# Exploring a nanobody interface, mutation by mutation

The target is a Colicin D immunity protein domain-containing protein from Actinomycetes.

Target sequence: MPENTGVGRQIAALRSFVAGSITGAELESVWFAGRRLAMAQGERVRQPFERMLDDVFFILEDEYCGDPALRGPEDLSDGAMQVRLESELDRLAALDGPP

Starting nanobody, numbered sequentially along the chain: QVQLVESGGGLVQAGDSLRLSCAASGRYANPKRAGWFRQALGKEREFVAVILRDGDTTYYTDSVKGRFTISRDNAKNTVYLQMNSLKPEDTAVYYCARVPRRFSPDTYDPSLIDYWGQGTQVTVSS

All structures here are computer models, so every effect on binding is a prediction rather than a measurement.

## The three binding loops

The first candidate carries D56S in the nanobody's CDR2 loop and R101A/R102A in CDR3. None of the original residues has a stable contact with the target. The change is predicted to improve binding. The replacements make no stable contacts either, but the binder's Arg53 gains a hydrogen bond to the backbone of target Asp62 and a salt bridge to Glu74, so the benefit may be indirect. This becomes the best design so far, the base for each new candidate until another beats it.

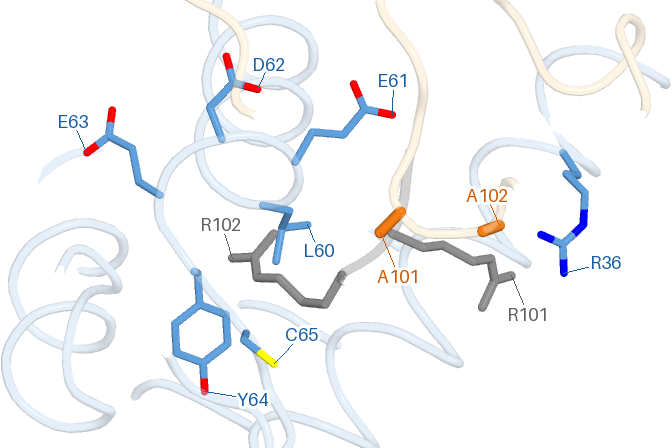
R101A/R102A near target Arg36, Glu61 and Asp62, with old side chains in gray, new ones in orange and target residues in blue. In every panel, a dashed line is a polar contact in that particular model; the text follows the consensus of the predictions, so the two can differ.

Y28K/Y115L replaces two tyrosines. Tyr28 in CDR1 hydrogen-bonds to target Asp55 and lies against it and Phe58, while Tyr115 in CDR3 rests on Phe57 and Phe58. Predicted binding is sharply reduced, and no reliable pose emerges. Removing both rings probably leaves the target's phenylalanines poorly covered. The tyrosines stay.

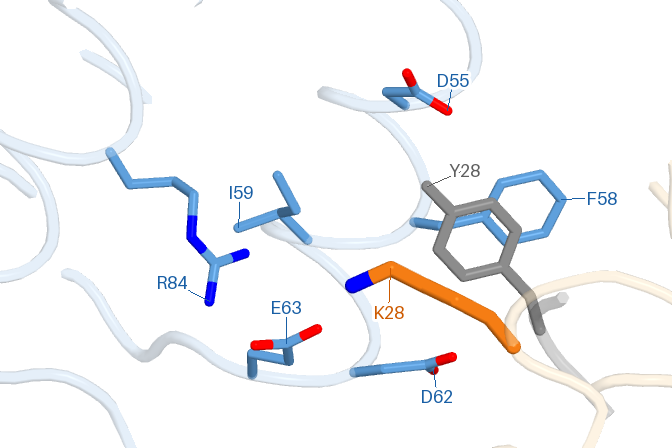
Y28K overlaid beside target Asp55, Phe58 and Asp62.

In L52F/R53W/S56D/A101R, only Arg53 starts with steady contacts, to the target's Asp62 backbone and Glu74. The candidate is predicted to bind far more weakly and has no convincing pose. Asp56 and Arg101 were tolerated in the starting design, so suspicion falls on the two bulky aromatics in CDR2.

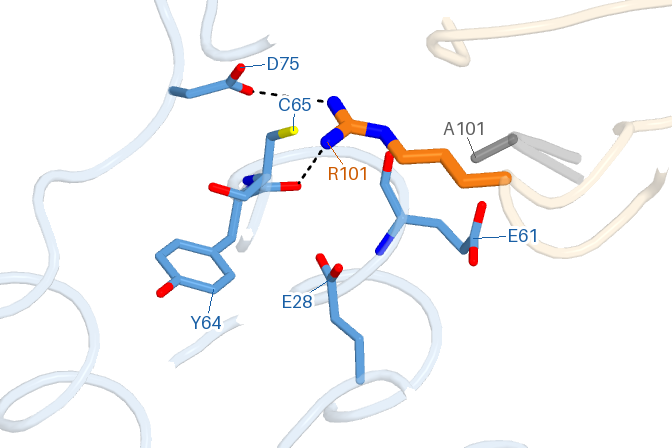
A101R near target Glu61, Tyr64 and Cys65.

Y28L/A102R/S104R/L112E changes Tyr28, the partner of target Asp55 and Phe58, and three CDR3 residues with no lasting contacts. Predicted affinity is higher, and all four mutations carry forward. Leu28 gives up the hydrogen bond but still covers Phe58. Arg102 lies along target Glu28 and Phe32 and pairs with Glu61, despite the like charge of Arg36 nearby. Glu112 forms a salt bridge with that Arg36, and Arg104 grazes Leu70.

The binder's Arg27 also settles against target Asp55 and Phe58, Val2 leaves Phe58, and Arg53 trades its Glu74 salt bridge for one with Asp62. The new CDR3 charge pairs plausibly help, though no mutation can be credited alone. Arg102 had no steady contact in the starting design, so its role seems to depend on its surroundings.

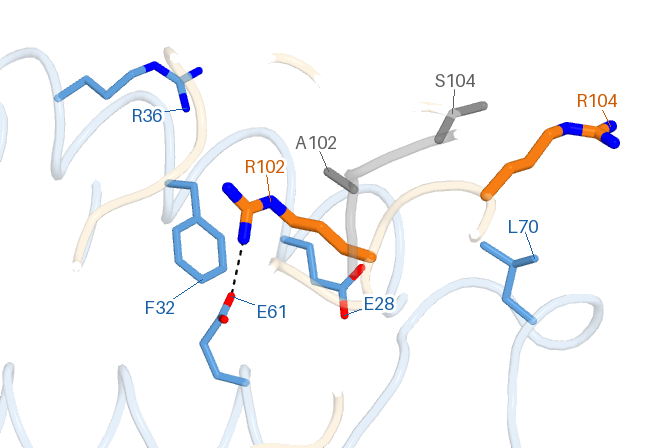
A102R/S104R in an overlay with target Glu28, Phe32, Arg36, Glu61 and Leu70.

## Around the target's Glu61 and Asp62

K32F/F103L/R104P alters Lys32 in CDR1, which rests on target Asp62, hydrogen-bonds to the Tyr64 backbone and forms a salt bridge with Asp75. Phe103 and Arg104 only brush the target's Leu70. The set is predicted to impair binding severely, leaving no dependable pose. Phenylalanine cannot replace lysine's polar bonds, and proline may also distort CDR3.

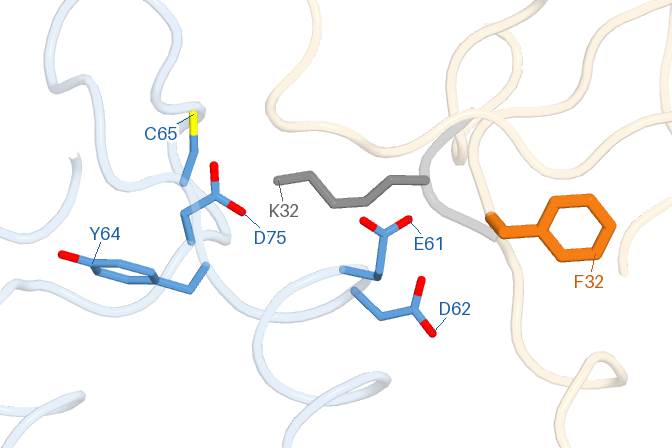
K32F overlaid near target Asp62, Tyr64 and Asp75.

P100V/R102H/F103G/D114S falls entirely within CDR3. Pro100 and Phe103 lightly touch target Glu61 and Leu70, Arg102 spans Glu28, Phe32 and Glu61, and Asp114 pairs with Arg35 while leaning on Phe57. Predicted affinity is much lower. Val100 sits closer against Glu61, and His102 and Ser114 keep the surface contacts, but both salt bridges disappear, with Ser114 offering Arg35 only a hydrogen bond. Filling the space seems a poor substitute for matching charge, although glycine may loosen the loop too.

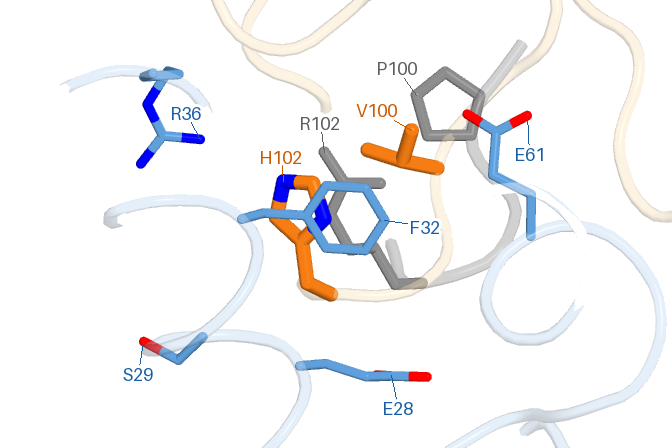
R102H/P100V with target Glu28, Phe32 and Glu61.

K32R/R53K swaps one positive residue for another at two sites. Lys32 touches target Asp62, Tyr64 and Asp75, and Arg53 binds both the backbone and side chain of Asp62. This candidate is predicted to bind more weakly. Arg32 keeps the Asp75 salt bridge and bonds to Asp62 through its own backbone, but loses the hydrogen bond to Tyr64. Lys53 lets go of Asp62 and merely skims Glu74. Either loss could be responsible.

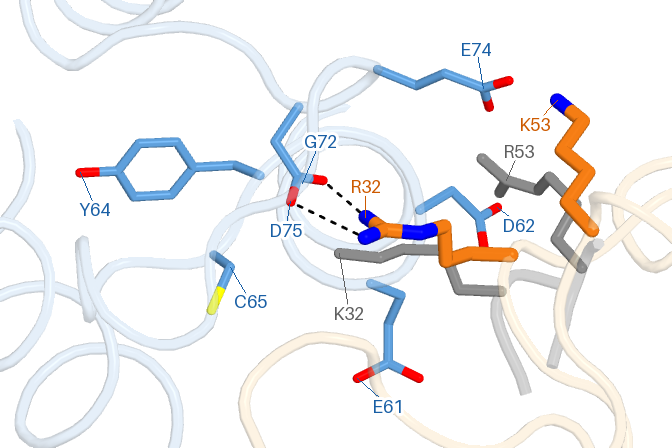
K32R/R53K among target Asp62, Tyr64, Glu74 and Asp75.

## The target helices and the loop beside them

R27I/D114E changes two salt-bridging residues: Arg27 pairs with target Asp55 and covers Phe58, while Asp114 pairs with Arg35 and touches Phe57. Predicted binding is greatly reduced, and the model finds no trustworthy pose. Isoleucine cannot complement an aspartate, and the longer glutamate may misplace its charge.

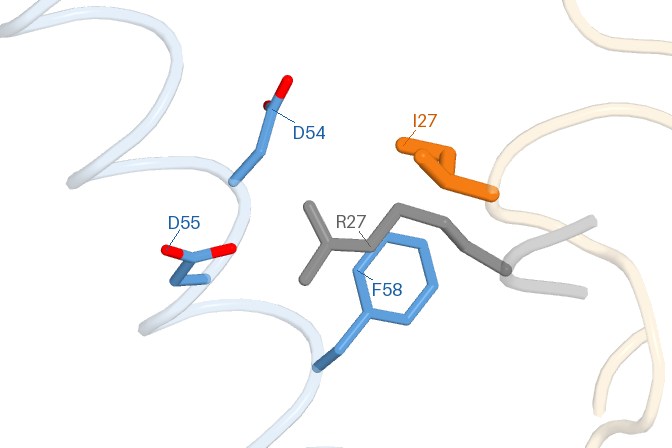
R27I beside target Asp54, Asp55 and Phe58.

L28Y/K32Q restores tyrosine where Leu28 meets target Phe58 and removes the charge from Lys32, the partner of Asp62, Tyr64 and Asp75. It is predicted to bind much more weakly, in a shifted pose. Tyr28 regains its hydrogen bond to Asp55, while Gln32 stays against Asp62 and bonds to Glu74. The binder's Arg33 takes over target Asp75, and Arg27 no longer lies against Asp55 and Phe58. Since earlier designs accommodated Tyr28, losing the lysine is the likelier cause.

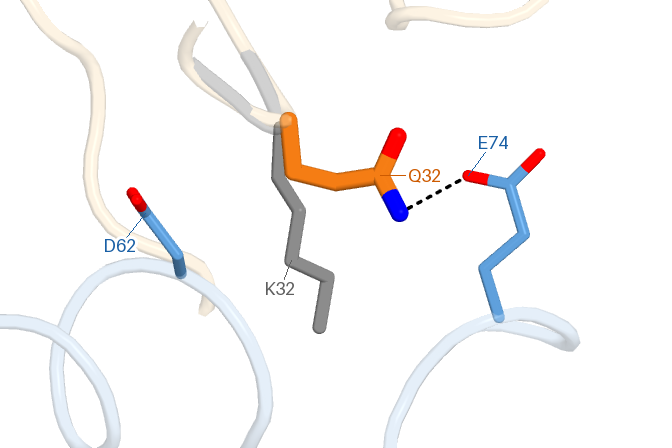
K32Q in an overlay with target Asp62 and Glu74.

P100K/A101S replaces two CDR3 residues that lightly touch target Glu61, with Ala101 also near Cys65. Predicted binding is essentially unchanged. Lys100 lies against target Phe32 and forms a salt bridge with Glu61, but the binder's Arg102 loses its own bridge to that glutamate. Ser101 makes only glancing contacts. One charge pair appears simply to replace another, and the mutations are not kept.

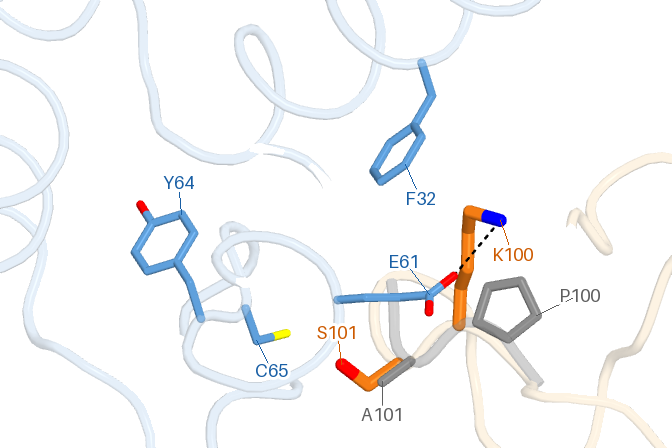
P100K/A101S near target Phe32, Glu61, Tyr64 and Cys65.

R27N/E112D shortens Arg27, which meets target Asp55 and Phe58, and Glu112, which pairs with Arg36. Predicted affinity is far lower, with no credible pose. Asparagine lacks arginine's charge and reach, and aspartate may fall short of Arg36.

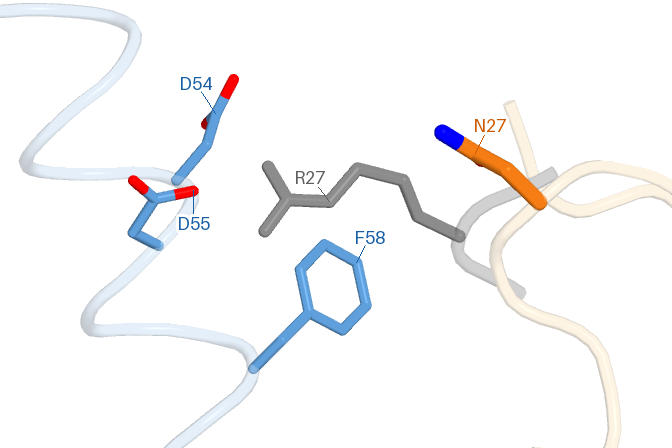
R27N next to target Asp54, Asp55 and Phe58.

K32R/F103V revisits Lys32, with its contacts to target Asp62, Tyr64 and Asp75, and shrinks Phe103 at the edge of Leu70. The pair is predicted to impair binding. Val103 loses touch with the target. Arg32 forms salt bridges with both Glu74 and Asp75, yet again misses the Tyr64 backbone. That recurring loss suggests lysine's geometry matters more than an extra charge pair, although K32R is never tested alone.

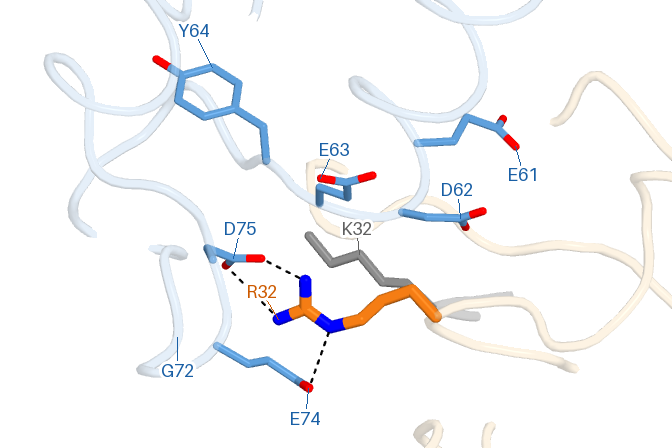
K32R with target Asp62, Tyr64, Glu74 and Asp75.

## CDR3 and its CDR1 partners

A101M/Y115P changes Ala101, in light contact with target Glu61 and Cys65, and Tyr115, which covers Phe57 and Phe58. Predicted binding is heavily reduced, and no pose is well supported. Proline removes the aromatic ring and constrains the backbone, a plausible cause, though methionine may also crowd its site.

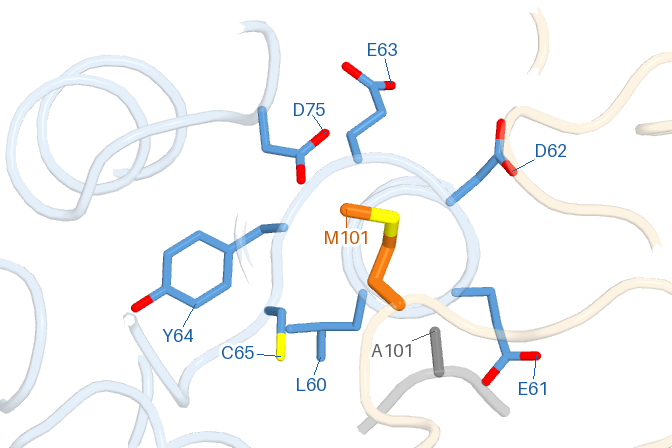
A101M near target Glu61, Tyr64 and Cys65.

R104Y/P105I replaces two residues that only graze target Leu70. The candidate is predicted to bind far more weakly, without a reliable pose. Such faint contacts do not explain the result; perhaps these residues help shape CDR3.

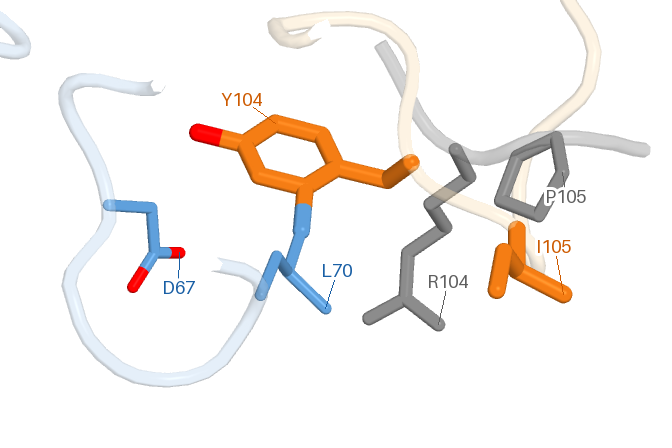
R104Y/P105I beside target Asp67 and Leu70.

R27N/R98Q/R102K/R104Q replaces four arginines. Arg27 and Arg98 both lie against target Phe58 and pair with Asp55 and Asp62, respectively. Arg102 reaches Glu28, Phe32 and Glu61, and Arg104 brushes Leu70. Predicted affinity is much lower, and the pose becomes uncertain. Losing three positive charges probably spoils the match to this acidic surface.

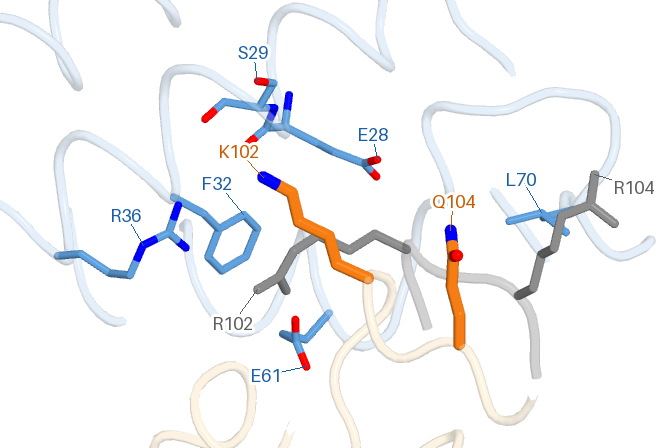
R102K/R104Q overlaid near target Glu28, Phe32, Glu61 and Leu70.

P31T/K32R/R102Y/R104K combines changes at two light contacts, Pro31 by target Asp62 and Arg104 by Leu70, with changes at Lys32 and Arg102, which pair with Asp75 and Glu61. It is predicted to impair binding strongly, and no clear pose remains. Earlier Arg32 candidates kept a pose, so the other mutations likely contribute, perhaps because Tyr102 cannot form a salt bridge.

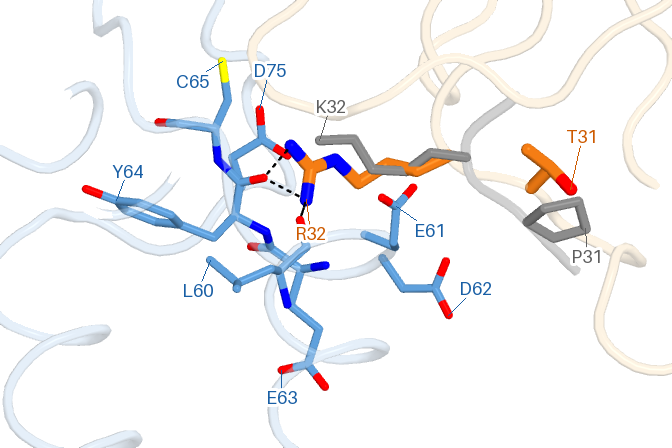
P31T/K32R near target Asp62, Tyr64 and Asp75.

R27S/F103L trims Arg27, set against target Asp55 and Phe58, and Phe103, which skims Leu70. Predicted binding is again sharply reduced, with no dependable pose. Isoleucine, asparagine and serine at position 27 have all accompanied this outcome. Each came with other mutations, but the pattern suggests that a long, positive side chain matters here.

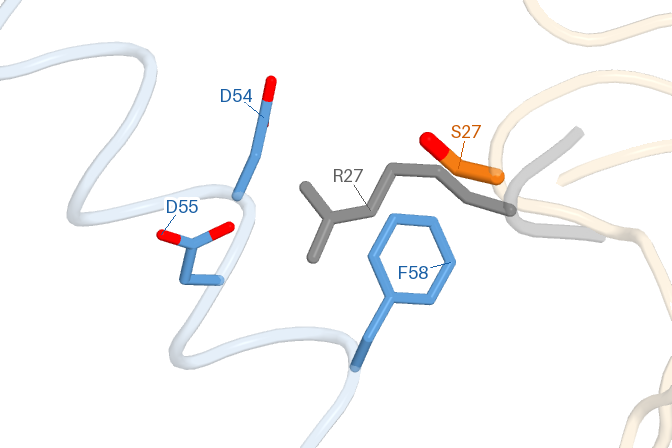
R27S beside target Asp54, Asp55 and Phe58.

## CDR2

L52E/R53K changes Leu52, which has no stable target contact, and Arg53, which holds target Asp62 by a salt bridge and a backbone hydrogen bond. This candidate is predicted to bind more tightly, and both mutations are kept. Neither new residue steadily touches the target. The gains appear in CDR3, where the backbones of Ser111 and Glu112 hydrogen-bond to target Arg36 and Asp114 adds a salt bridge to it. A small adjustment in how the nanobody sits could be responsible, but the contacts do not show how. R53K also appeared in a candidate with lower predicted affinity, so its value cannot be separated from its companions.

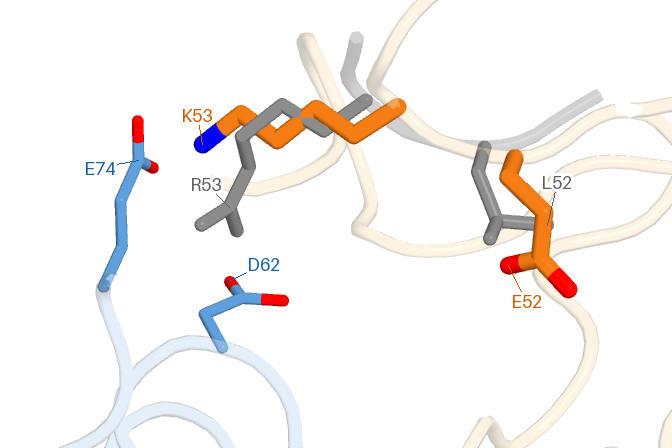
L52E/R53K near target Asp62 and Glu74.

## What this target wants

The best design overall differs from the start by Y28L/L52E/R53K/D56S/R101A/S104R/L112E. It is predicted to bind much more tightly, with a confidently modeled interface.

Final sequence: QVQLVESGGGLVQAGDSLRLSCAASGRLANPKRAGWFRQALGKEREFVAVIEKDGSTTYYTDSVKGRFTISRDNAKNTVYLQMNSLKPEDTAVYYCARVPARFRPDTYDPSEIDYWGQGTQVTVSS

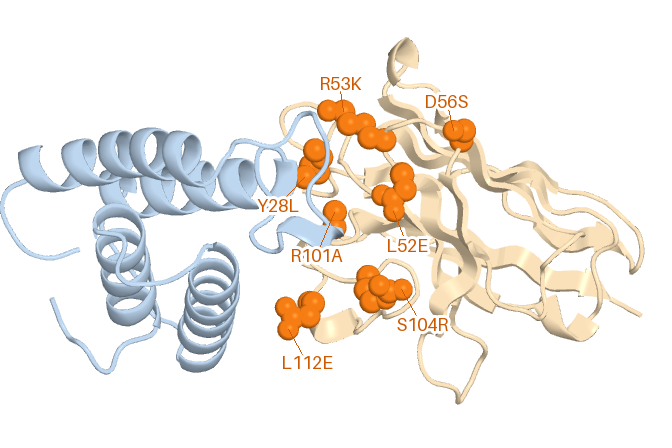
The final complex, with the target in pale blue, the binder in pale orange and side chains that differ from the start as orange spheres.

The predictions favor covering the target's Phe57 and Phe58 and matching the charges around them. The binder's Tyr115 spans both rings, and Leu28 adds a hydrophobic contact with Phe58. Arg27 and Arg98 suit this surface because their long side chains lie against Phe58 while their charged tips reach acids: Asp54 and Asp55 for Arg27, Glu61 and Asp62 for Arg98. Arg102 similarly joins target Phe32 and Glu61, and lysine is favored at position 32, where it engages Asp75 and the Tyr64 backbone.

The target's Arg35 and Arg36 call for the opposite charge, supplied by the binder's Asp114 with support from the backbone at positions 111 and 112. CDR2 needs no steady contact in the final model.

Although the mutations were always tested in groups, the predictions argue against neutralizing binder positions 27, 32, 98, 102 or 114, removing the ring at 115, or placing bulky aromatics at 52 and 53. They also favor caution at the barely contacting positions 103 to 105, and give little reason to add a salt bridge that only displaces another.